Mutating a nanobody against a pyridoxamine 5'-phosphate oxidase domain

The target is a pyridoxamine 5'-phosphate oxidase N-terminal domain-containing protein from Lactobacillales, and the binder is a 118-residue nanobody, numbered sequentially along its chain. All structures and outcomes here are computed, and none is confirmed by experiment.

Target: MMNETFLEVMRHEGAVTIISSSENAPGFHAVNTWNSYVQISGDKLYIPAAGMHSVQQDIEKNNQVMLTVGSKEVIGTVGPGAGFHLHGTAEFITGGPIFNEMKEKFPFLSRVLQITVTEIDQKI

Starting design: QVQLQESGGGLVQAGGSLRLSCAASGTIRDLNYMGWYRQAPGKERELVAGIPLGGGTYYADSVKSRFTISRDNAKNTVYLQMNSLKPEDTAVYYCAASDPYRGPKLYWGQGTQVTVSS

Co-folded model of the target and the binder:
């Protein structure tokens, strides 16, 4: 079940960082997207991907990812600005109903990154 | 449920301008994306312009610099200003919207005809 403050953060624009694990130094890759690109359905996030080739390679070996999201427009635990770490498992979708719906909304995408969220931690 | 009502279509000479409007009603509090799409006879429906929440607009290459999408949140209305119209812009124009809690699914309007004569 998604956190109410997290959902409020996602009603505002902000940067989303997606971090994947790598066996090669420095041990991770990071890519960016936007709050407004993230589509939420239950415990799933759908994100349009036009690149993200390092993330794609990483999750073939270890599909665990962490995301950071935030917004200064939402009151957090210490004042203006709320921020979260999300943990989950990732896979790329290249066809089917979800892909088609995402492609119609974000025609620049070549794949859809699906993240099944397992943990949501408010950090501020 | 979200309802979308387009208006502003019609017949216009090449080089002319039109402004399309789309008013959203119903359960609209969570809409995070609105866009304009078009379908010409014998073609698949294509994105013309999109405006996500926060205003990072994007456009089809064929309309870039000629069309401008904008949004009036107070009226829950999205606009498409179409300038320098060409016969190739002739199509039915559809408004679409989504919210972040129903996945990537779009709500669609009924469409408004735009005809550009040479």

The starting binder's CDR3 loop lies along a target strand, with P100 and G103 hydrogen-bonding backbone to backbone with target I40. Binder D30, L53 and Y101 gather around target R11. On a separate target helix, E104 meets framework residues Y37, R45 and W108, while K105 meets Y33, S98 and L106. Each mutant is built on, and compared with, the best design so far, called the incumbent.

1. Should P104N bind the target better or worse than the incumbent? Result: worse; predicted binding drops. This CDR3 proline rests against target E101 and M102, and with asparagine the complex cannot be modelled reliably. The ring may supply both a nonpolar surface and loop stiffness that a flexible amide lacks.

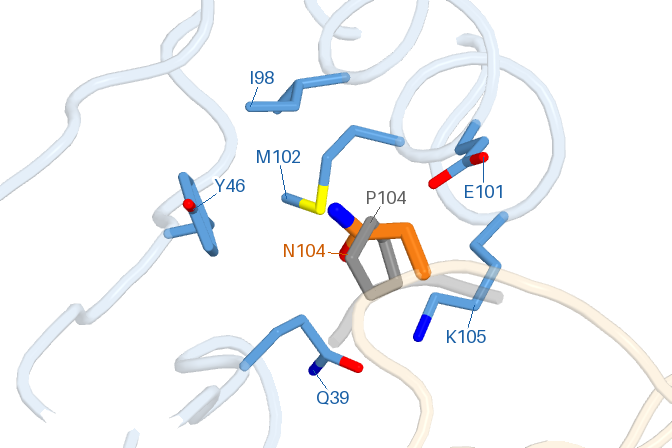
P104N near target Y46, E101 and M102, with the old side chain gray, the new one orange and target residues blue. The close-ups each come from a single predicted structure, whose polar contacts are dashed; the text counts only contacts that most of the models share.

2. Is R29Q+P100I a weaker or stronger partner? Result: stronger, by prediction, and it becomes the incumbent. Neither residue at CDR1 position 29 holds a steady contact. In CDR3, proline's backbone bond to target I40 gives way to isoleucine grazing target L7 and I40. Binder N32 gains a hydrogen bond to target Q39, P52 reaches target S36, and the L106 backbone bonds to target E101, which P104 leaves. The interface seems to resettle, but this mutant cannot show which mutation is responsible.

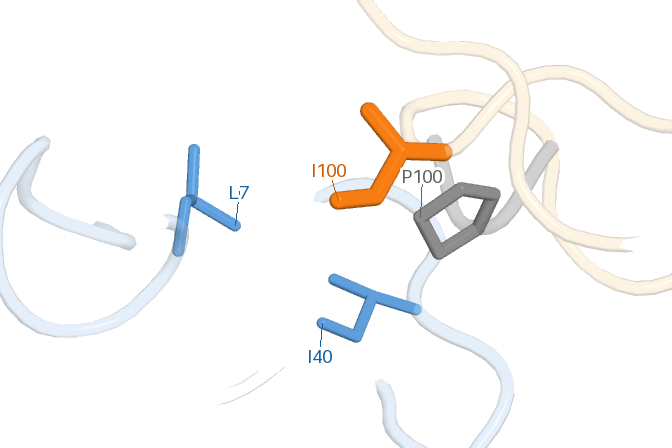
P100I beside target L7 and I40.

3. How does Y58R+P104L stack up against the incumbent? Result: far behind in predicted binding. Y58, in CDR2, bonds to the target K105 backbone and leans on target K105 and F106, while P104 sits against target Y46 and M102. The mutant has no dependable placement, and losing either ring could be the cause.

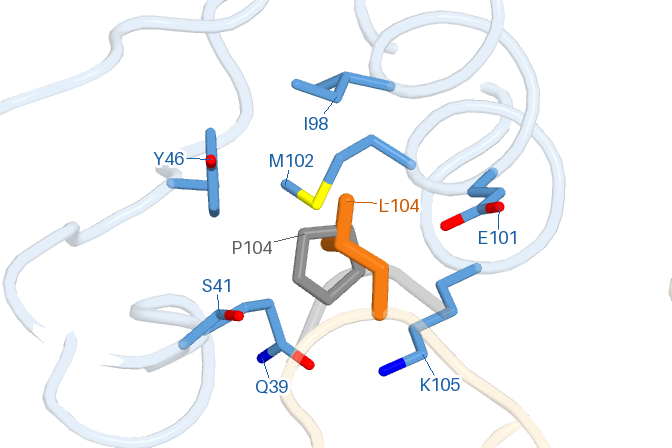
P104L near target Y46, I98 and M102.

4. Does P52G bring about stronger binding? Result: no, modelled binding weakens. Glycine gives up this CDR2 proline's contact with target S36. Binder N32 loses target Q39 and Y58 loses the K105 backbone and F106, despite new packing by L53, I100 and P104. Removing the side chain probably leaves this part of the interface less supported.

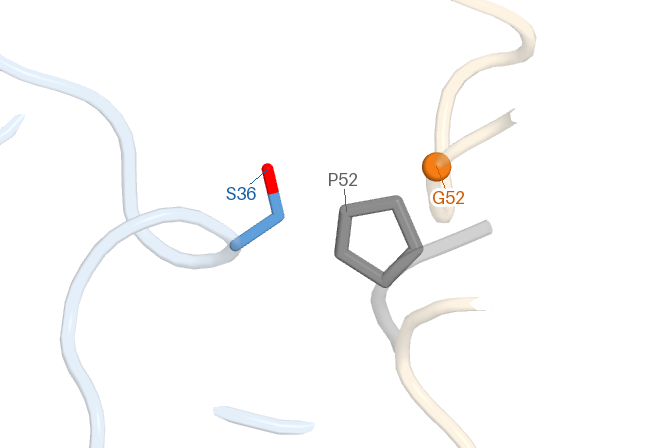
P52G beside target S36.

5. Might I100P be expected to bind more poorly? Result: yes, far poorer binding is expected. Restoring proline removes the light touch on target L7 and I40 and leaves the binding mode uncertain. With Q29 unchanged, this isolates a benefit of isoleucine, perhaps from its hydrophobic reach or freer backbone.

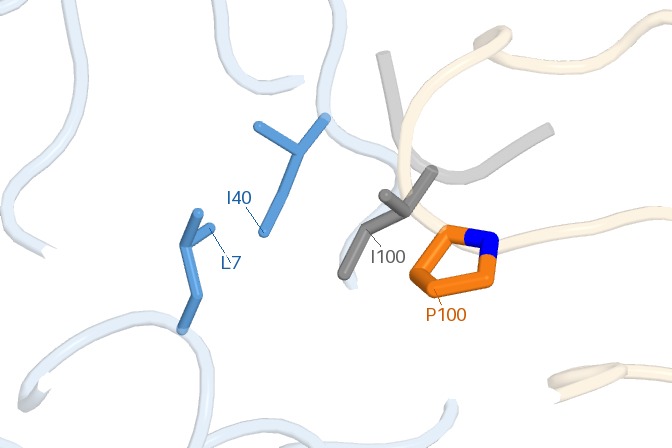
I100P beside target L7 and I40.

6. Does Q29H+Y101V damage binding? Result: it doesn't; predicted binding improves greatly, making this the incumbent. Histidine brushes target E4, L7 and R11, where glutamine had no lasting contact. In CDR3, tyrosine's packing on target L7 is exchanged for valine's light contact with target I40, S41 and G42. Binder P104 picks up target Q39 as N32 releases it. A smaller residue at 101 may make room for histidine, though the credit belongs to the pair.

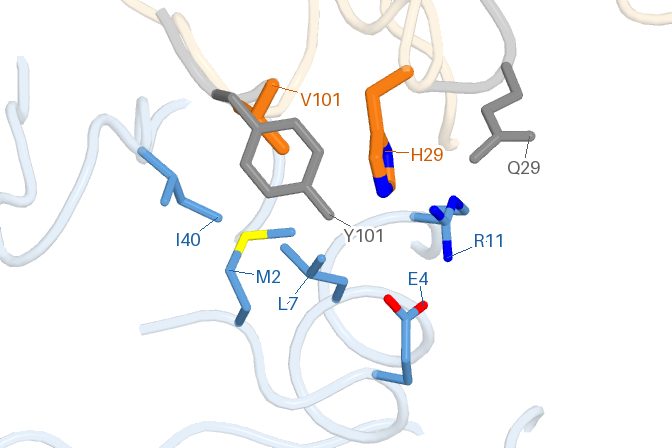
Q29H+Y101V near target E4, L7, R11 and I40.

7. Would V101I+L106F bind better or worse? Result: much worse, the prediction says. V101 skims the target strand, while L106, also in CDR3, lies against target E104 and K105 and bonds through its backbone to target E101. No trustworthy complex emerges for the mutant. Both replacements are larger, so crowding at either site is plausible.

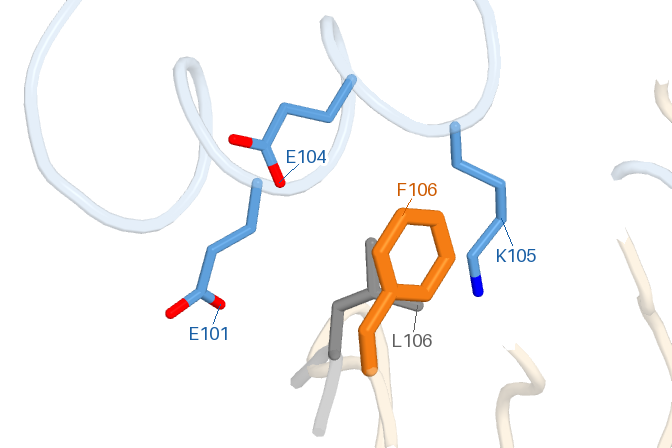
L106F beside target E101, E104 and K105.

8. Is Y58V a weaker or stronger partner? Result: weaker, it appears from the prediction. Tyrosine hydrogen-bonds to the target K105 backbone, whereas valine makes no steady contact. A short side chain without a hydroxyl probably cannot bridge the gap.

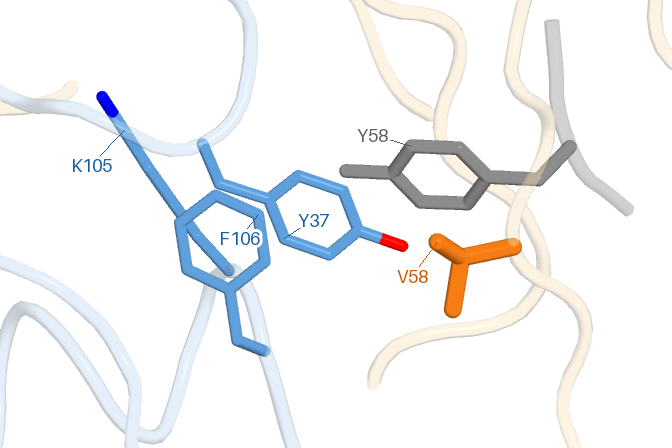
Y58V near target K105 and F106.

9. Where does P52I stand against the incumbent? Result: far behind it in computed binding. Isoleucine keeps proline's contact with target S36, but the binder's G103 and L106 backbones lose their bonds to target K105 and E101. Binder I100, V101 and R102 find new contacts with target R11, L7 and I40, respectively. Branching close to the backbone may shift how the binder sits, so hydrophobicity alone seems insufficient.

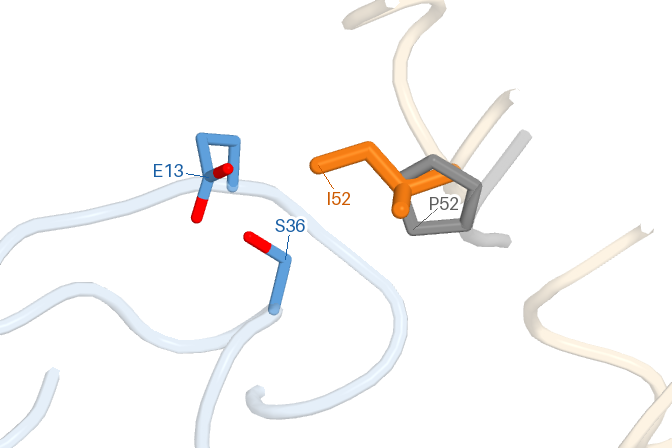
P52I near target E13 and S36.

10. Does G54R strengthen binding? Result: no, predicted binding weakens sharply. This CDR2 glycine just touches target R11 and E13. Arginine lies against target H12 instead, and target R11 loses binder L53 while gaining I100. A bulky positive group may be unwelcome so near R11, or the loop may need glycine's flexibility.

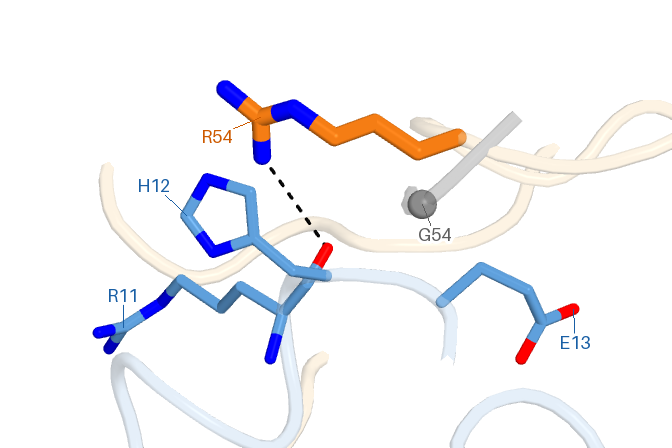
G54R beside target R11, H12 and E13.

11. Might L31F+P104V bind more poorly? Result: yes, much poorer binding is expected. CDR1 position 31 has no stable target contact before or after. Proline at 104 covers target Q39, S41 and Y46; valine keeps Y46 but turns toward target I98, E101 and M102, with a backbone bond to K105. Framework W108 loses target E104. CDR3 may be displaced, although L31F could also contribute.

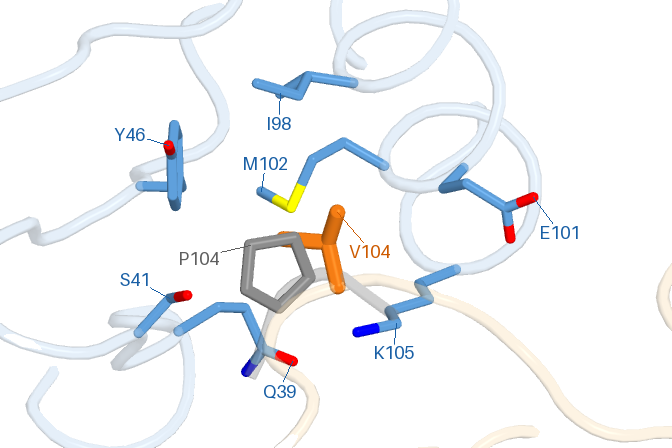
P104V near target Q39, Y46, I98 and M102.

12. Does Y58R+P104S harm binding? Result: it does; modelled binding suffers badly. Arginine preserves tyrosine's bond to the target K105 backbone and adds contact with target F106. Serine keeps target Y46 but drops proline's contacts with Q39 and S41. That points toward position 104, though arginine's charge near target K105 may also cost something.

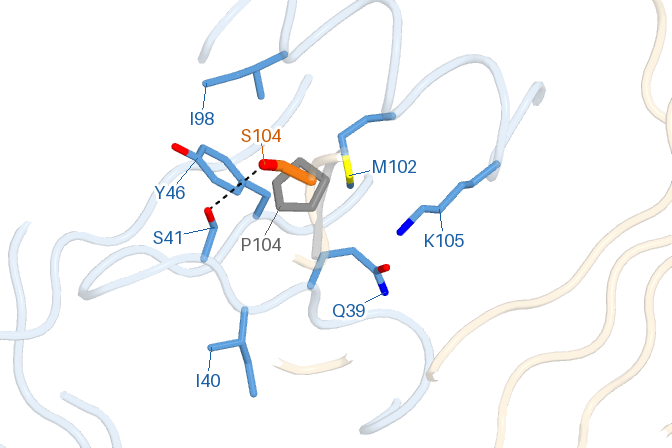
P104S near target Q39, S41 and Y46.

13. Is L53Q+P104T likely to bind better or worse? Result: far worse, as computed. Glutamine in CDR2 lies against target R11, as leucine does. Threonine retains target Y46, trades Q39 and S41 for M102, and hydrogen-bonds to target E101, which loses its bond to binder L106. The mutations cannot be separated, but polar and nonpolar replacements for P104 have both accompanied losses, suggesting that proline's shape matters.

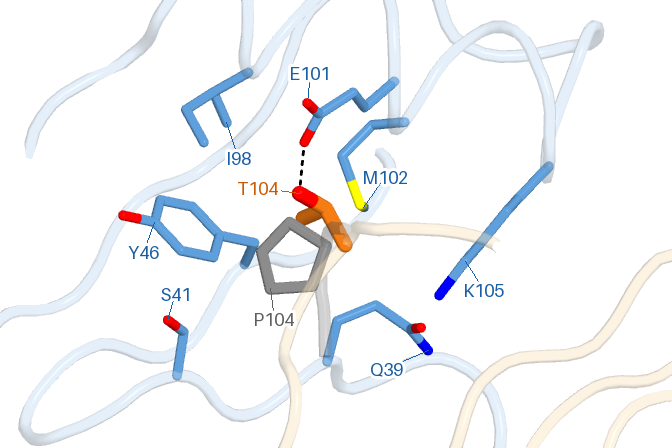
P104T near target Y46, E101 and M102.

14. Is P52F+V101G a weaker or stronger partner? Result: apparently neither in the prediction, so the incumbent stays. Phenylalanine keeps target S36 and also reaches target F106, while glycine grazes the same target residues as valine. Binder R102 gains a backbone bond with target I40, but Y58 and G103 lose their bonds to target K105, and P104 leaves target Q39. The mutations could be neutral or could cancel.

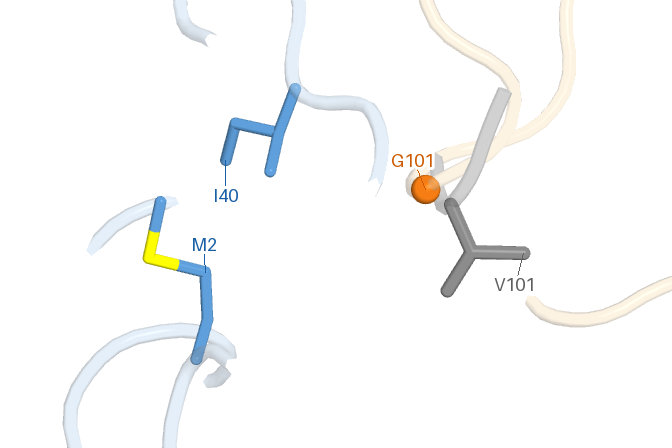
V101G near target M2 and I40.

15. How does D30E+V101Y compare with the incumbent? Result: behind it in predicted binding. Glutamate keeps aspartate's CDR1 salt bridge to target R11 and adds packing there. Tyrosine returns to target L7 in place of valine's strand contacts, and binder P104 loses target Q39. This fits a preference for valine at 101, but the longer acid may share the blame.

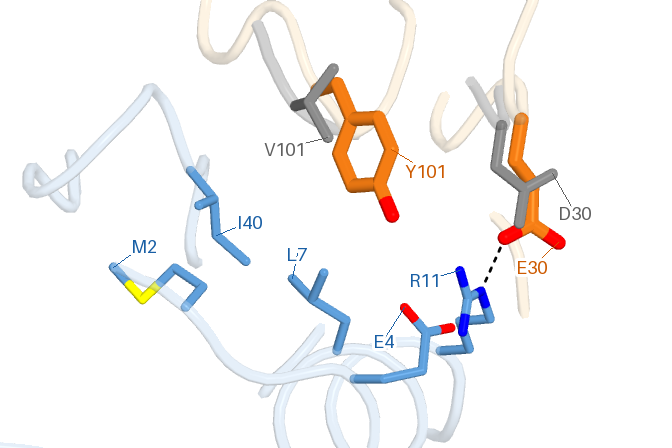
D30E+V101Y near target L7, R11 and I40.

16. Does Y33R bring about stronger binding? Result: no, computed binding falls steeply. The CDR1 tyrosine lies against target K105, and the arginine mutant cannot be docked with confidence. An aromatic ring suits lysine's hydrocarbon stem and positive tip, whereas another positive charge likely repels it.

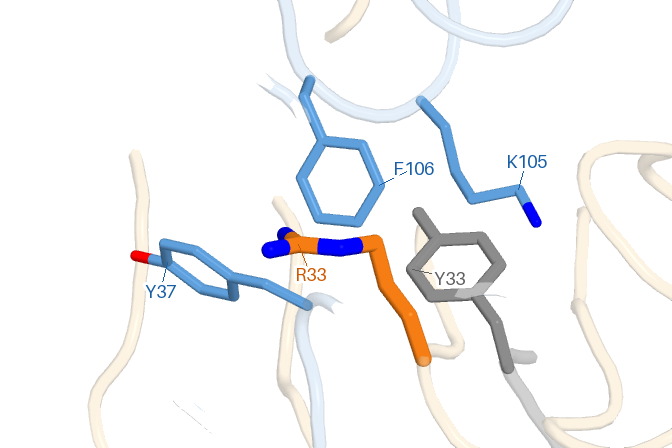
Y33R near target K105 and F106.

17. Might P52F be expected to bind more poorly? Result: no; it should bind better, and it becomes the incumbent. Phenylalanine extends proline's contact with target S36 to target F106, and binder N32 regains its hydrogen bond to target Q39. Y58's bond to the target K105 backbone is lost, so that bond is evidently dispensable here. The flat ring probably fills space that glycine, proline and isoleucine cannot. The comparison also suggests that V101G cancels this gain in mutant 14.

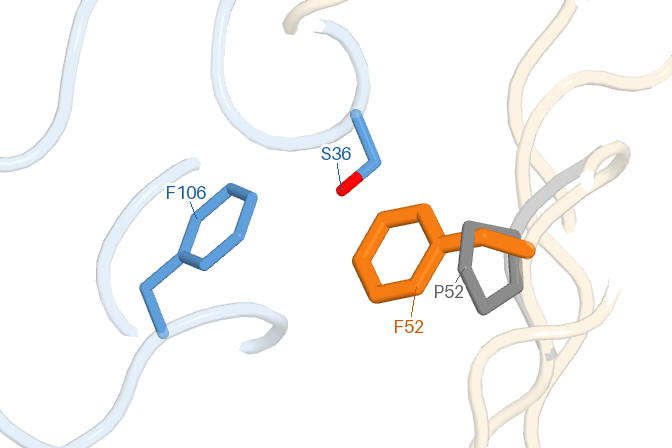
P52F beside target S36 and F106.

The best design is mutant 17, carrying R29H+P52F+P100I+Y101V relative to the start. It is predicted to bind far better than the starting design, with a confidently modelled interface.

Final design: QVQLQESGGGLVQAGGSLRLSCAASGTIHDLNYMGWYRQAPGKERELVAGIFLGGGTYYADSVKSRFTISRDNAKNTVYLQMNSLKPEDTAVYYCAASDIVRGPKLYWGQGTQVTVSS

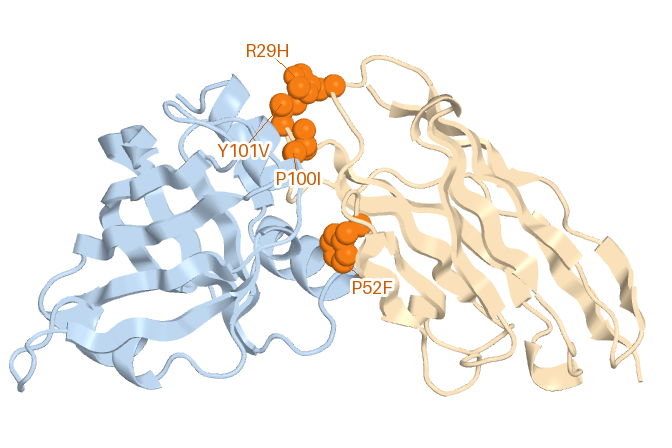
The whole final complex, with the target pale blue, the binder pale orange and side chains that differ from the start as orange spheres.

The predictions favor a binder that grips target E104 and K105. E104 takes a salt bridge from binder R45 and packing from Y37 and W108, while K105 takes aromatic Y33, aliphatic L106 and hydrogen bonds from S98 and the G103 backbone. Nearby, target F106 and S36 favor an aromatic ring at binder position 52, with tyrosine preferred over valine at 58.

Along the target strand, the predictions favor G103's backbone bond to I40 and a proline at 104 against target Q39, Y46 and M102. Isoleucine at 100 and valine at 101 are preferred despite making no firm final contact. Target R11 is met by acidic D30, hydrogen-bonding H29 and nonpolar L53, though none is tested alone.

The predictions argue against arginine at binder 33 or 54, near the target's positive charges, as well as glycine or isoleucine at 52, proline at 100, enlarging 101 and 106 together, and replacing P104.